# Fitting an antibody to a DUF2577 protein

The target is a DUF2577 domain-containing protein from Paenibacillus: MLDVIKKAGIGAVEAGQPVQVQFGQVVSLQPLAVRLDQRLTLPSGALVVPESLAARVLAVGDSLILLRMQGGQSYVVLDRMVTP

The binder begins as this antibody Fv: VH: QVQLQQSDAELVKPGASVKISCKASGYSIYDDNMHWVKQKPEQGLEWIGYIIAMFDTAKYNEKFKGKATLTADKSSSTAYMQLNSLTSEDSAVYFCKMQKGDYWGQGTTLTVSS VL: DIVMTQSQKFMSTSLGNRVSVTCKASQNVRTNVAWFQQKPGQSPKTLIYSASKRYSGVPDRFTGSGSGTDFTLTINNVQSEDLAEYFCQQDLYEEPTFGGGTKLEIK

Modelled complex:
Amino acid sequence: MLDVIKKAGIGAVEAGQPVQVQFGQVVSLQPLAVRLDQRLTLPSGALVVPESLAARVLAVGDSLILLRMQGGQSYVVLDRMVTP
Amino acid sequence: QVQLQQSDAELVKPGASVKISCKASGYSIYDDNMHWVKQKPEQGLEWIGYIIAMFDTAKYNEKFKGKATLTADKSSSTAYMQLNSLTSEDSAVYFCKMQKGDYWGQGTTLTVSS
Amino acid sequence: DIVMTQSQKFMSTSLGNRVSVTCKASQNVRTNVAWFQQKPGQSPKTLIYSASKRYSGVPDRFTGSGSGTDFTLTINNVQSEDLAEYFCQQDLYEEPTFGGGTKLEIK
Repeated sequence: MLDVIKKAGIGAVEAGQPVQVQFGQVVSLQPLAVRLDQRLTLPSGALVVPESLAARVLAVGDSLILLRMQGGQSYVVLDRMVTP
Repeated sequence: QVQLQQSDAELVKPGASVKISCKASGYSIYDDNMHWVKQKPEQGLEWIGYIIAMFDTAKYNEKFKGKATLTADKSSSTAYMQLNSLTSEDSAVYFCKMQKGDYWGQGTTLTVSS
Repeated sequence: DIVMTQSQKFMSTSLGNRVSVTCKASQNVRTNVAWFQQKPGQSPKTLIYSASKRYSGVPDRFTGSGSGTDFTLTINNVQSEDLAEYFCQQDLYEEPTFGGGTKLEIK
């Protein structure tokens, strides 16, 4: 009983697409597009690019750190990752 | 398991339009790119475009703008490709493919003949 | 457009041999290259992704290598069921592009 309730609760929260750190790869620059998890391409209209990042020169293939906004329709681009 | 089932082969006349479907079962198409690919006999694979139901957004190969229109129905987990103003150059096998994994449709053969 | 070139359209080999299929990108695609196998009358099947990673269920005799512009699919201990056409693809850019294919024949 308790385990079933916990799974249902987790399922309800995940369906709301809460704020989460995500990682993506730049696949286009003009317009900017970023691919998540090798499956989902975020178009420019789904990206919120901070002014500090807009001043940098990005390249296709760069790795980005993103925050998914509640509901999953918009993503804030935090910064570019260094490649290990 | 995940399956992509495409609509049946089509035989059509030049100038007509056709709408090819690709139904996903065992997997949601909502937040995954659905690609469409053309293959003519004795030729390679040619990318047509993709659609993302989540953002109601399609991206096209420049060669296919005006020729192809990609749509998706989230509730039926089905993607569609409409091809307009058909000519013999459109005769090919058309595949749908999910961006993630090894999931290809079985192919839909289109024959444009007068 | 990123052109993916497979200079060998046909290759012929014998059972048990080792064969290498090459693919060259017109510009740097990092490691974002996949290899597909297509048997006659069938849909393509993914063998390799990210240049060198085997897809689930793909036999160990298939290996991928390369980065940047030069990529190789190697088939060790060729089996009769390996009779197929092999395509490379780059998917670094939003618009993926395919190589022209290499047909493997078994003597």

Numbering runs sequentially along each chain, without any antibody numbering scheme. The heavy chain meets the target's Arg39 to Pro43, along with Ala46 and Gln73. The light chain reaches its Gln25, Val27, Arg35 and Val60 to Asp62. Every structure and binding outcome here is a computer prediction, not a measurement.

## Round 1

Light-chain Ser50, in CDR-L2, only grazes target Gln38. Suppose we change serine 50 to leucine: what happens to binding?

It is predicted to weaken sharply, and no reliable pose emerges. A larger, greasy side chain may sit poorly beside the polar glutamine.

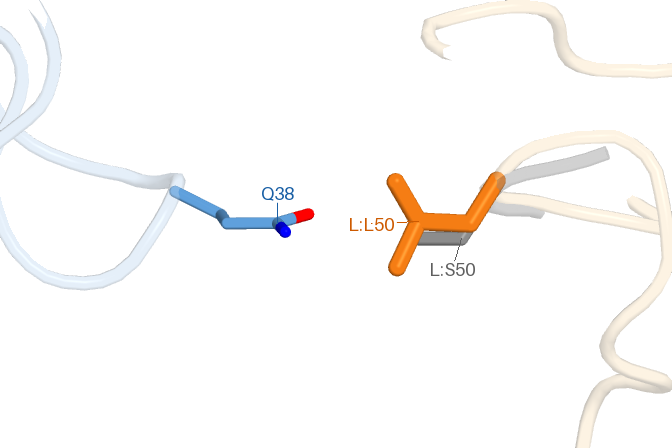
Light-chain serine 50 to leucine near target Gln38, laid onto the earlier pose, with the old side chain gray, the new one orange and the target blue. Each close-up shows one of several predicted models, with close polar atoms joined by dashes; the text goes by what most predictions agree on, which may be fewer bonds.

## Round 2

Light-chain Glu94, in CDR-L3, rests against target Val27, and their backbones share a hydrogen bond. Is binding better after changing glutamate 94 to isoleucine?

No, it is predicted to be far worse, with no dependable pose. Isoleucine could make the same backbone bond, so the contacts leave this unexplained.

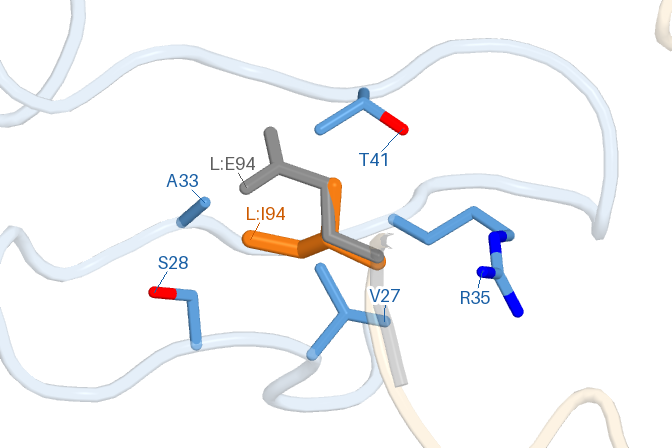
Light-chain glutamate 94 to isoleucine, laid onto the earlier pose near target Val27, Ser28 and Arg35.

## Round 3

Heavy-chain Asp32 brushes target Arg39 and Leu40, while heavy-chain Phe55 lies against target Leu40, Leu42, Pro43, Ala46 and Gln73. Would changing aspartate 32 to glutamine and phenylalanine 55 to serine outcompete the starting design?

No, it would probably lose badly, and its placement is uncertain. Stripping the ring from a largely hydrophobic patch is a plausible cause, though the two mutations are not separated.

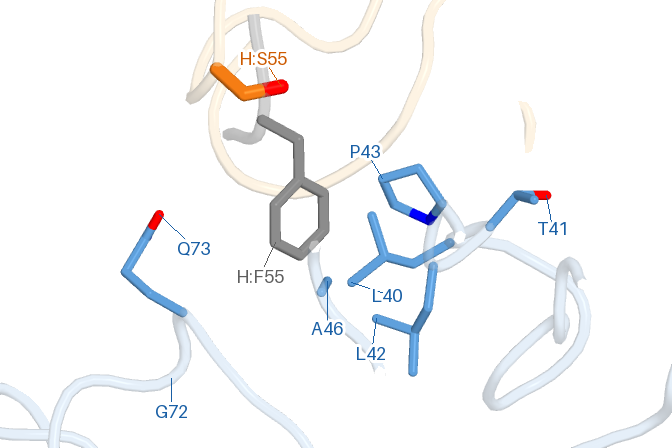
Heavy-chain phenylalanine 55 to serine, laid onto the earlier pose near target Leu40, Leu42, Pro43, Ala46 and Gln73.

## Round 4

Light-chain Leu92, in CDR-L3, leans on target Val60. Is leucine 92 to glycine an upgrade?

No, it is a steep predicted downgrade, with no trustworthy pose. Glycine offers the valine no side chain and may also loosen the loop.

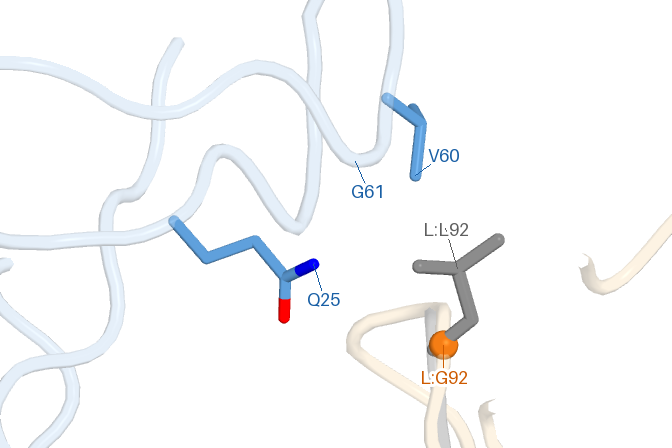
Light-chain leucine 92 to glycine, laid onto the earlier pose near target Gln25, Val60 and Gly61.

## Round 5

On the heavy chain, Tyr30 skims target Gln73, Asp32 skims target Arg39 and Leu40, and Ile52 presses on target Leu40 and Thr41. Consider tyrosine 30, aspartate 32 and isoleucine 52 all to threonine. Does that raise, lower or preserve binding?

It raises predicted binding, giving a new best design so far. Thr30 has no steady contact, Thr32 remains marginal, and Thr52 keeps Leu40. Heavy-chain Thr57 gains target Pro43, while heavy-chain Asp31 loses its backbone bond to Arg39 and its packing against Leu40. Smaller side chains may let the loops resettle, but no single mutation can take the credit.

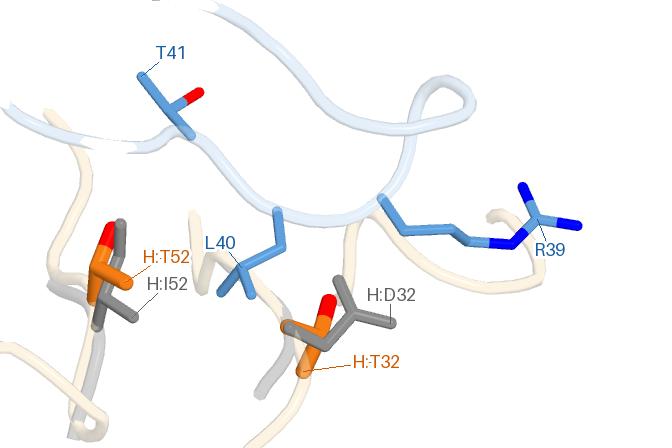
Heavy-chain isoleucine 52 and aspartate 32 to threonine, with target Arg39, Leu40 and Thr41.

## Round 6

With the threonines in place, heavy-chain Asp31 only brushes target Arg39 and Leu40. Should we expect aspartate 31 to lysine to boost binding?

No, expect a decline. Lys31 hardly reaches Arg39. Heavy-chain Gln99 gains a hydrogen bond to target Thr41, but heavy-chain Thr52 and Thr57 lose their packing, and heavy-chain Lys100 sits close to the like-charged Arg39. More positive charge near that arginine is probably unwelcome.

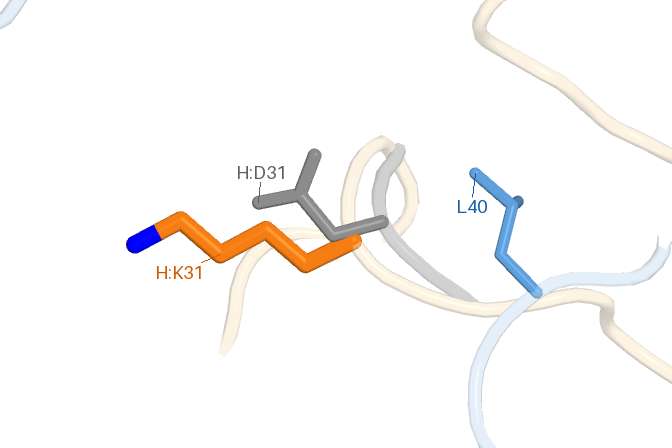
Heavy-chain aspartate 31 to lysine, with target Leu40.

## Round 7

Heavy-chain Gly101, in CDR-H3, scarcely meets target Arg39. Suppose we change glycine 101 to proline: what happens?

Binding likely improves, and this becomes the best design so far. Proline makes no steady target contact, but heavy-chain Asp31 regains its backbone bond to Arg39 and heavy-chain Lys100 settles against target Gln38. Proline restricts the backbone, so it may hold its neighbours in a useful shape.

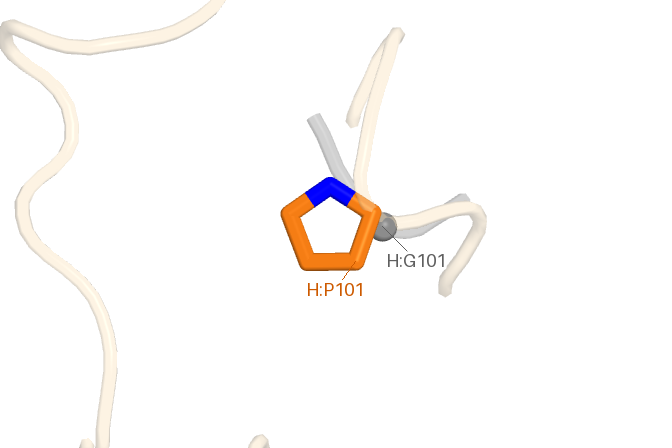
Heavy-chain glycine 101 to proline, with no target residue close enough to draw.

## Round 8

Heavy-chain Asn33, in CDR-H1, bonds backbone to backbone with target Arg39, rests on Leu40, and hydrogen-bonds to Thr41's backbone and side chain. Is binding better after asparagine 33 to aspartate?

No, it is predicted to be about the same, so Asn33 stays. The similarly shaped aspartate keeps every bond and adds packing against Thr41, which suggests that shape matters more here than charge.

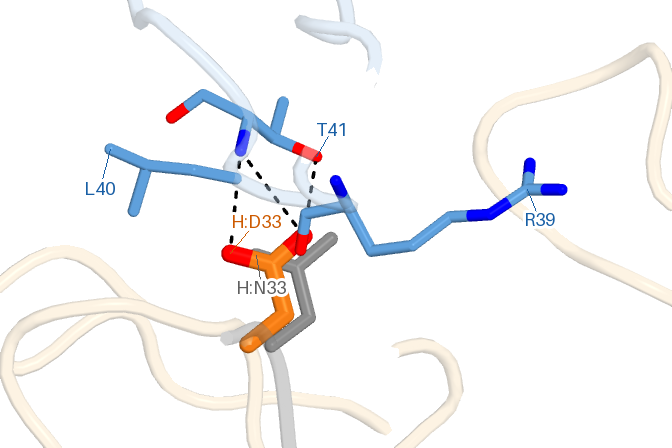
Heavy-chain asparagine 33 to aspartate, with target Arg39, Leu40 and Thr41.

## Round 9

Heavy-chain Asp31 now holds target Arg39 through its own backbone. Would aspartate 31 to glutamate outcompete the best design so far?

Plausibly not; they look evenly matched, and Asp31 stays. The longer glutamate keeps that bond and adds a salt bridge to Arg39. Water and lost side-chain freedom may offset the attraction.

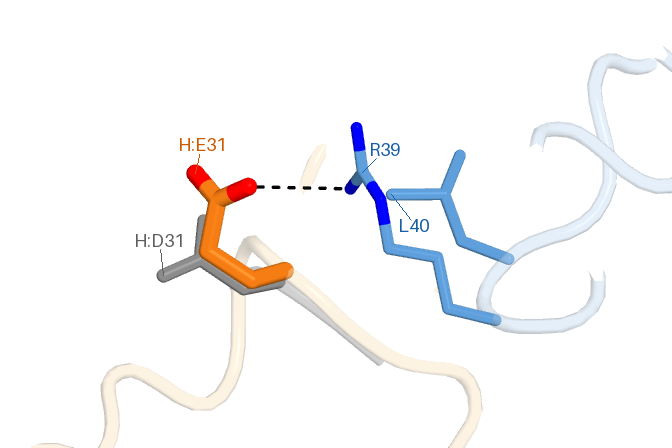
Heavy-chain aspartate 31 to glutamate, with target Arg39 and Leu40.

## Round 10

Heavy-chain Asn33 grips target Arg39 to Thr41, and light-chain Asn32 hydrogen-bonds to target Gln25. Is changing both asparagine 33 and asparagine 32 to aspartate an upgrade?

No, it is a predicted sideways move and is not kept. Heavy-chain Asp33 preserves its bonds, while light-chain Asp32 only grazes Gln25. Heavy-chain Asp31 loses its bond to Arg39, and heavy-chain Phe55 slips off target Leu40. These contacts seem dispensable in this setting.

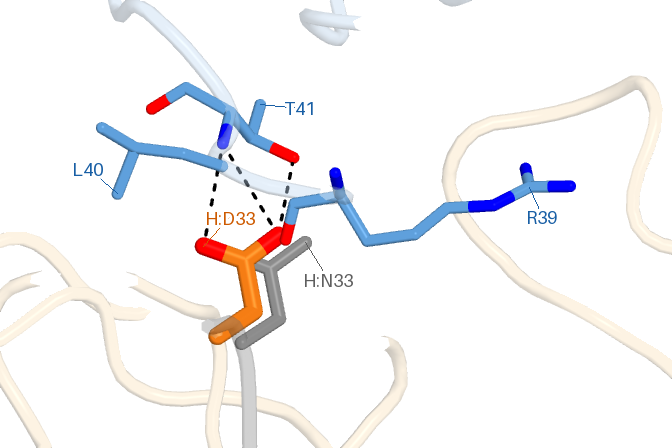
Heavy-chain asparagine 33 to aspartate, with target Arg39, Leu40 and Thr41.

## Round 11

Heavy-chain Asn33 still holds target Arg39 to Thr41, while heavy-chain Asp102 has no steady target contact. Consider asparagine 33 to aspartate with aspartate 102 to glycine. Does that raise, lower or preserve binding?

It raises predicted binding, and both mutations enter the best design so far. Asp33 keeps its bonds and Gly102 stays clear of the target. Heavy-chain Gln99 now meets target Arg35, and light-chain Ser50 hydrogen-bonds to target Gln38. Since Asp33 alone changed little, Gly102 or the pairing probably helps, perhaps by letting CDR-H3 adjust.

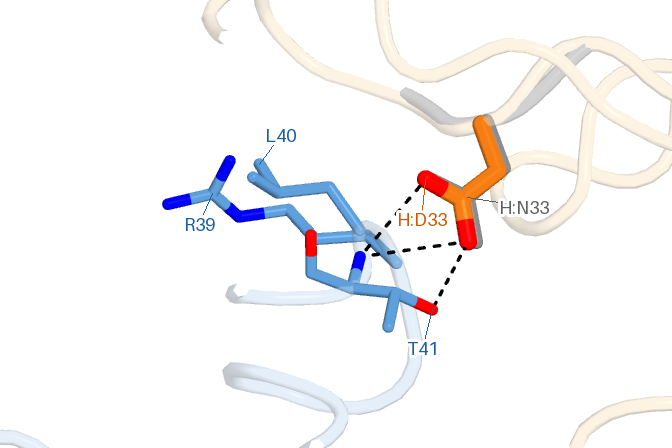
Heavy-chain asparagine 33 to aspartate, with target Arg39, Leu40 and Thr41.

## Round 12

Heavy-chain Gln99 lies against target Arg35 and Arg39, light-chain Tyr93 against target Val60, and light-chain Glu94 against target Val27 and Ser28. Should we expect a boost from glutamine 99 to tyrosine, with tyrosine 93 and glutamate 94 both to tryptophan?

No, expect a steep decline. The tryptophans retain the old contacts, and Trp94 adds target Ala33. Tyr99, however, leaves both arginines and just brushes target Gln38, against which heavy-chain Lys100 no longer packs. The added bulk may disturb the fit, though no one mutation is isolated.

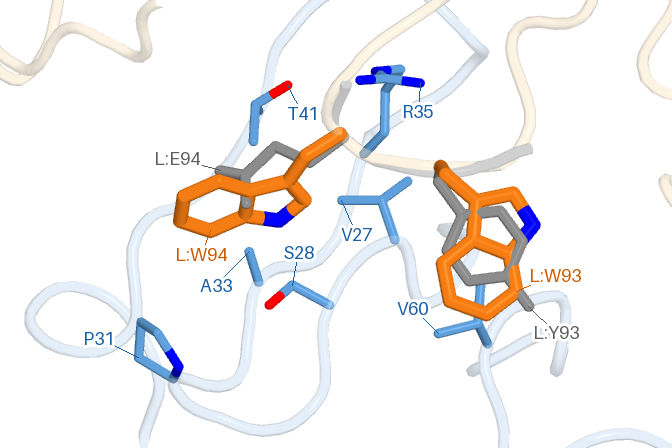
Light-chain tyrosine 93 and glutamate 94 to tryptophan, with target Val27, Ser28, Ala33 and Val60.

## Round 13

Heavy-chain Gln99 contacts target Arg35 and Arg39, light-chain framework residue Tyr49 skims target Gln38, and light-chain Tyr93 rests on target Val60. Suppose we change glutamine 99 to tryptophan, tyrosine 49 to arginine and tyrosine 93 to leucine: what happens?

Binding would probably weaken. Trp99 keeps only Arg39, Arg49 finds no steady partner, and Leu93 trades Val60 for a backbone bond to Arg35. Light-chain Glu94 also loses target Ser28. The lost packing may outweigh the new bond.

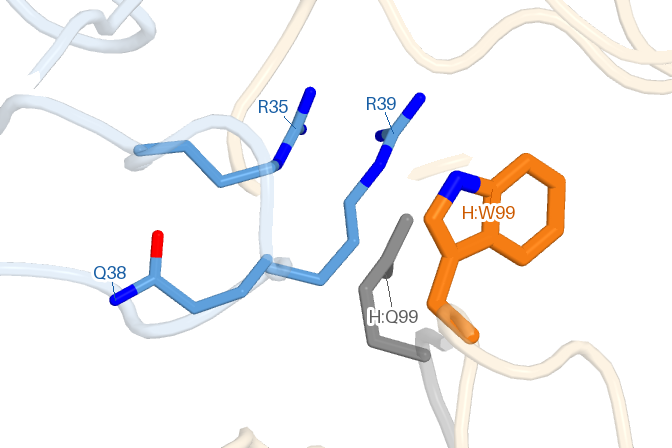
Heavy-chain glutamine 99 to tryptophan, with target Arg35, Gln38 and Arg39.

## Round 14

Heavy-chain Thr32 now hydrogen-bonds to the backbone of target Arg39. Is binding better after threonine 32 to alanine?

No, the prediction is essentially unchanged, and Thr32 stays. Alanine lacks the hydroxyl but packs against Arg39, which may compensate.

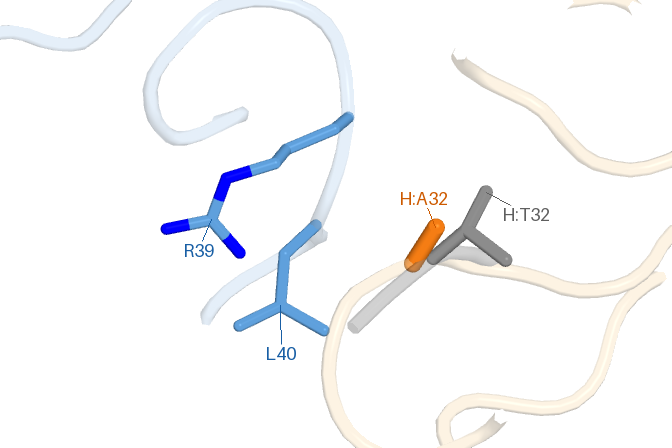
Heavy-chain threonine 32 to alanine, with target Arg39 and Leu40.

## Round 15

Heavy-chain Lys100 rests on target Gln38 and Arg39, light-chain Tyr49 grazes Gln38, and light-chain Glu94 meets target Val27 and Ser28. Would lysine 100 to threonine, tyrosine 49 to phenylalanine and glutamate 94 to aspartate together outcompete the best design so far?

No, this variant would plausibly lose. Thr100 keeps only Arg39, Phe49 has no steady contact, and Asp94 holds Val27 but misses Ser28. Light-chain Ser50 also loses its bond to Gln38. The shorter side chains may lack the reach, though their effects cannot be separated.

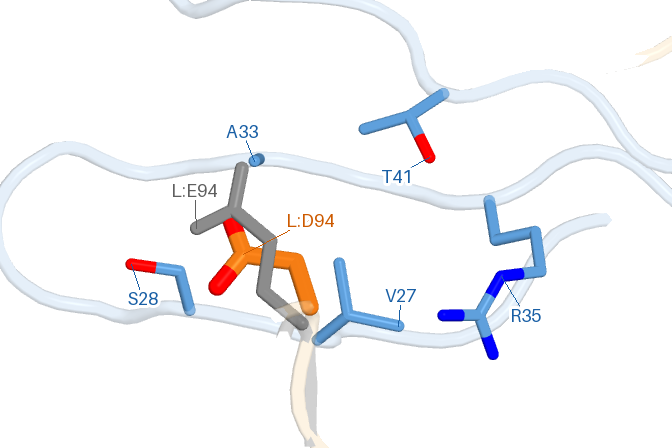
Light-chain glutamate 94 to aspartate, with target Val27, Ser28 and Arg35.

## The overall best design

Round 11 supplies the overall best: VH: QVQLQQSDAELVKPGASVKISCKASGYSITDTDMHWVKQKPEQGLEWIGYITAMFDTAKYNEKFKGKATLTADKSSSTAYMQLNSLTSEDSAVYFCKMQKPGYWGQGTTLTVSS VL: DIVMTQSQKFMSTSLGNRVSVTCKASQNVRTNVAWFQQKPGQSPKTLIYSASKRYSGVPDRFTGSGSGTDFTLTINNVQSEDLAEYFCQQDLYEEPTFGGGTKLEIK

It carries heavy-chain Thr30, Thr32, Asp33, Thr52, Pro101 and Gly102, with the light chain unchanged. It is predicted to bind far better than the start, through a confidently modelled interface.

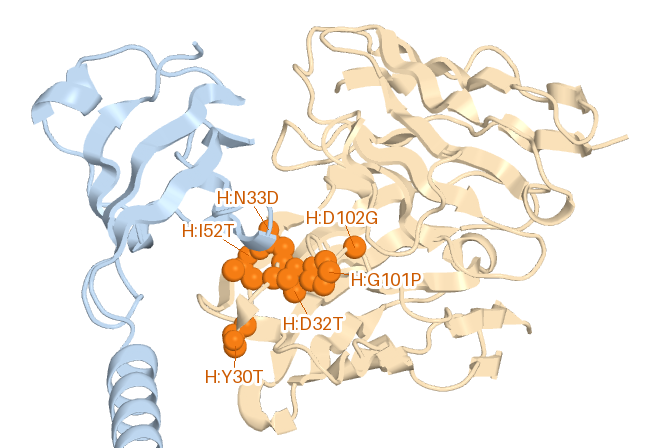
The final complex, with the target pale blue, the binder pale orange and the mutated side chains as orange spheres.

## What this target wants

Along target Arg39 to Thr41, the predictions favor hydrogen bonds from CDR-H1, with aspartate or asparagine at heavy-chain 33, a small residue at 32 and an acid rather than lysine at 31. They favor keeping hydrophobic cover: heavy-chain Phe55 over target Leu42, Pro43 and Ala46, and light-chain Leu92 and Tyr93 over target Val60.

Around target Arg35, Gln38 and Arg39, they favor the long, flexible heavy-chain Gln99 and Lys100 and the small, polar light-chain Ser50. Heavy-chain Pro101 and Gly102 appear to support these contacts indirectly. Light-chain Glu94 pairs with target Val27, and light-chain Arg30, never varied, forms a salt bridge with target Asp62.

The predictions argue against leucine at light-chain 50, glycine at 92 and isoleucine at 94. Large rings at heavy-chain 99 and serine at heavy-chain 55 also look risky, though they appear only in combinations.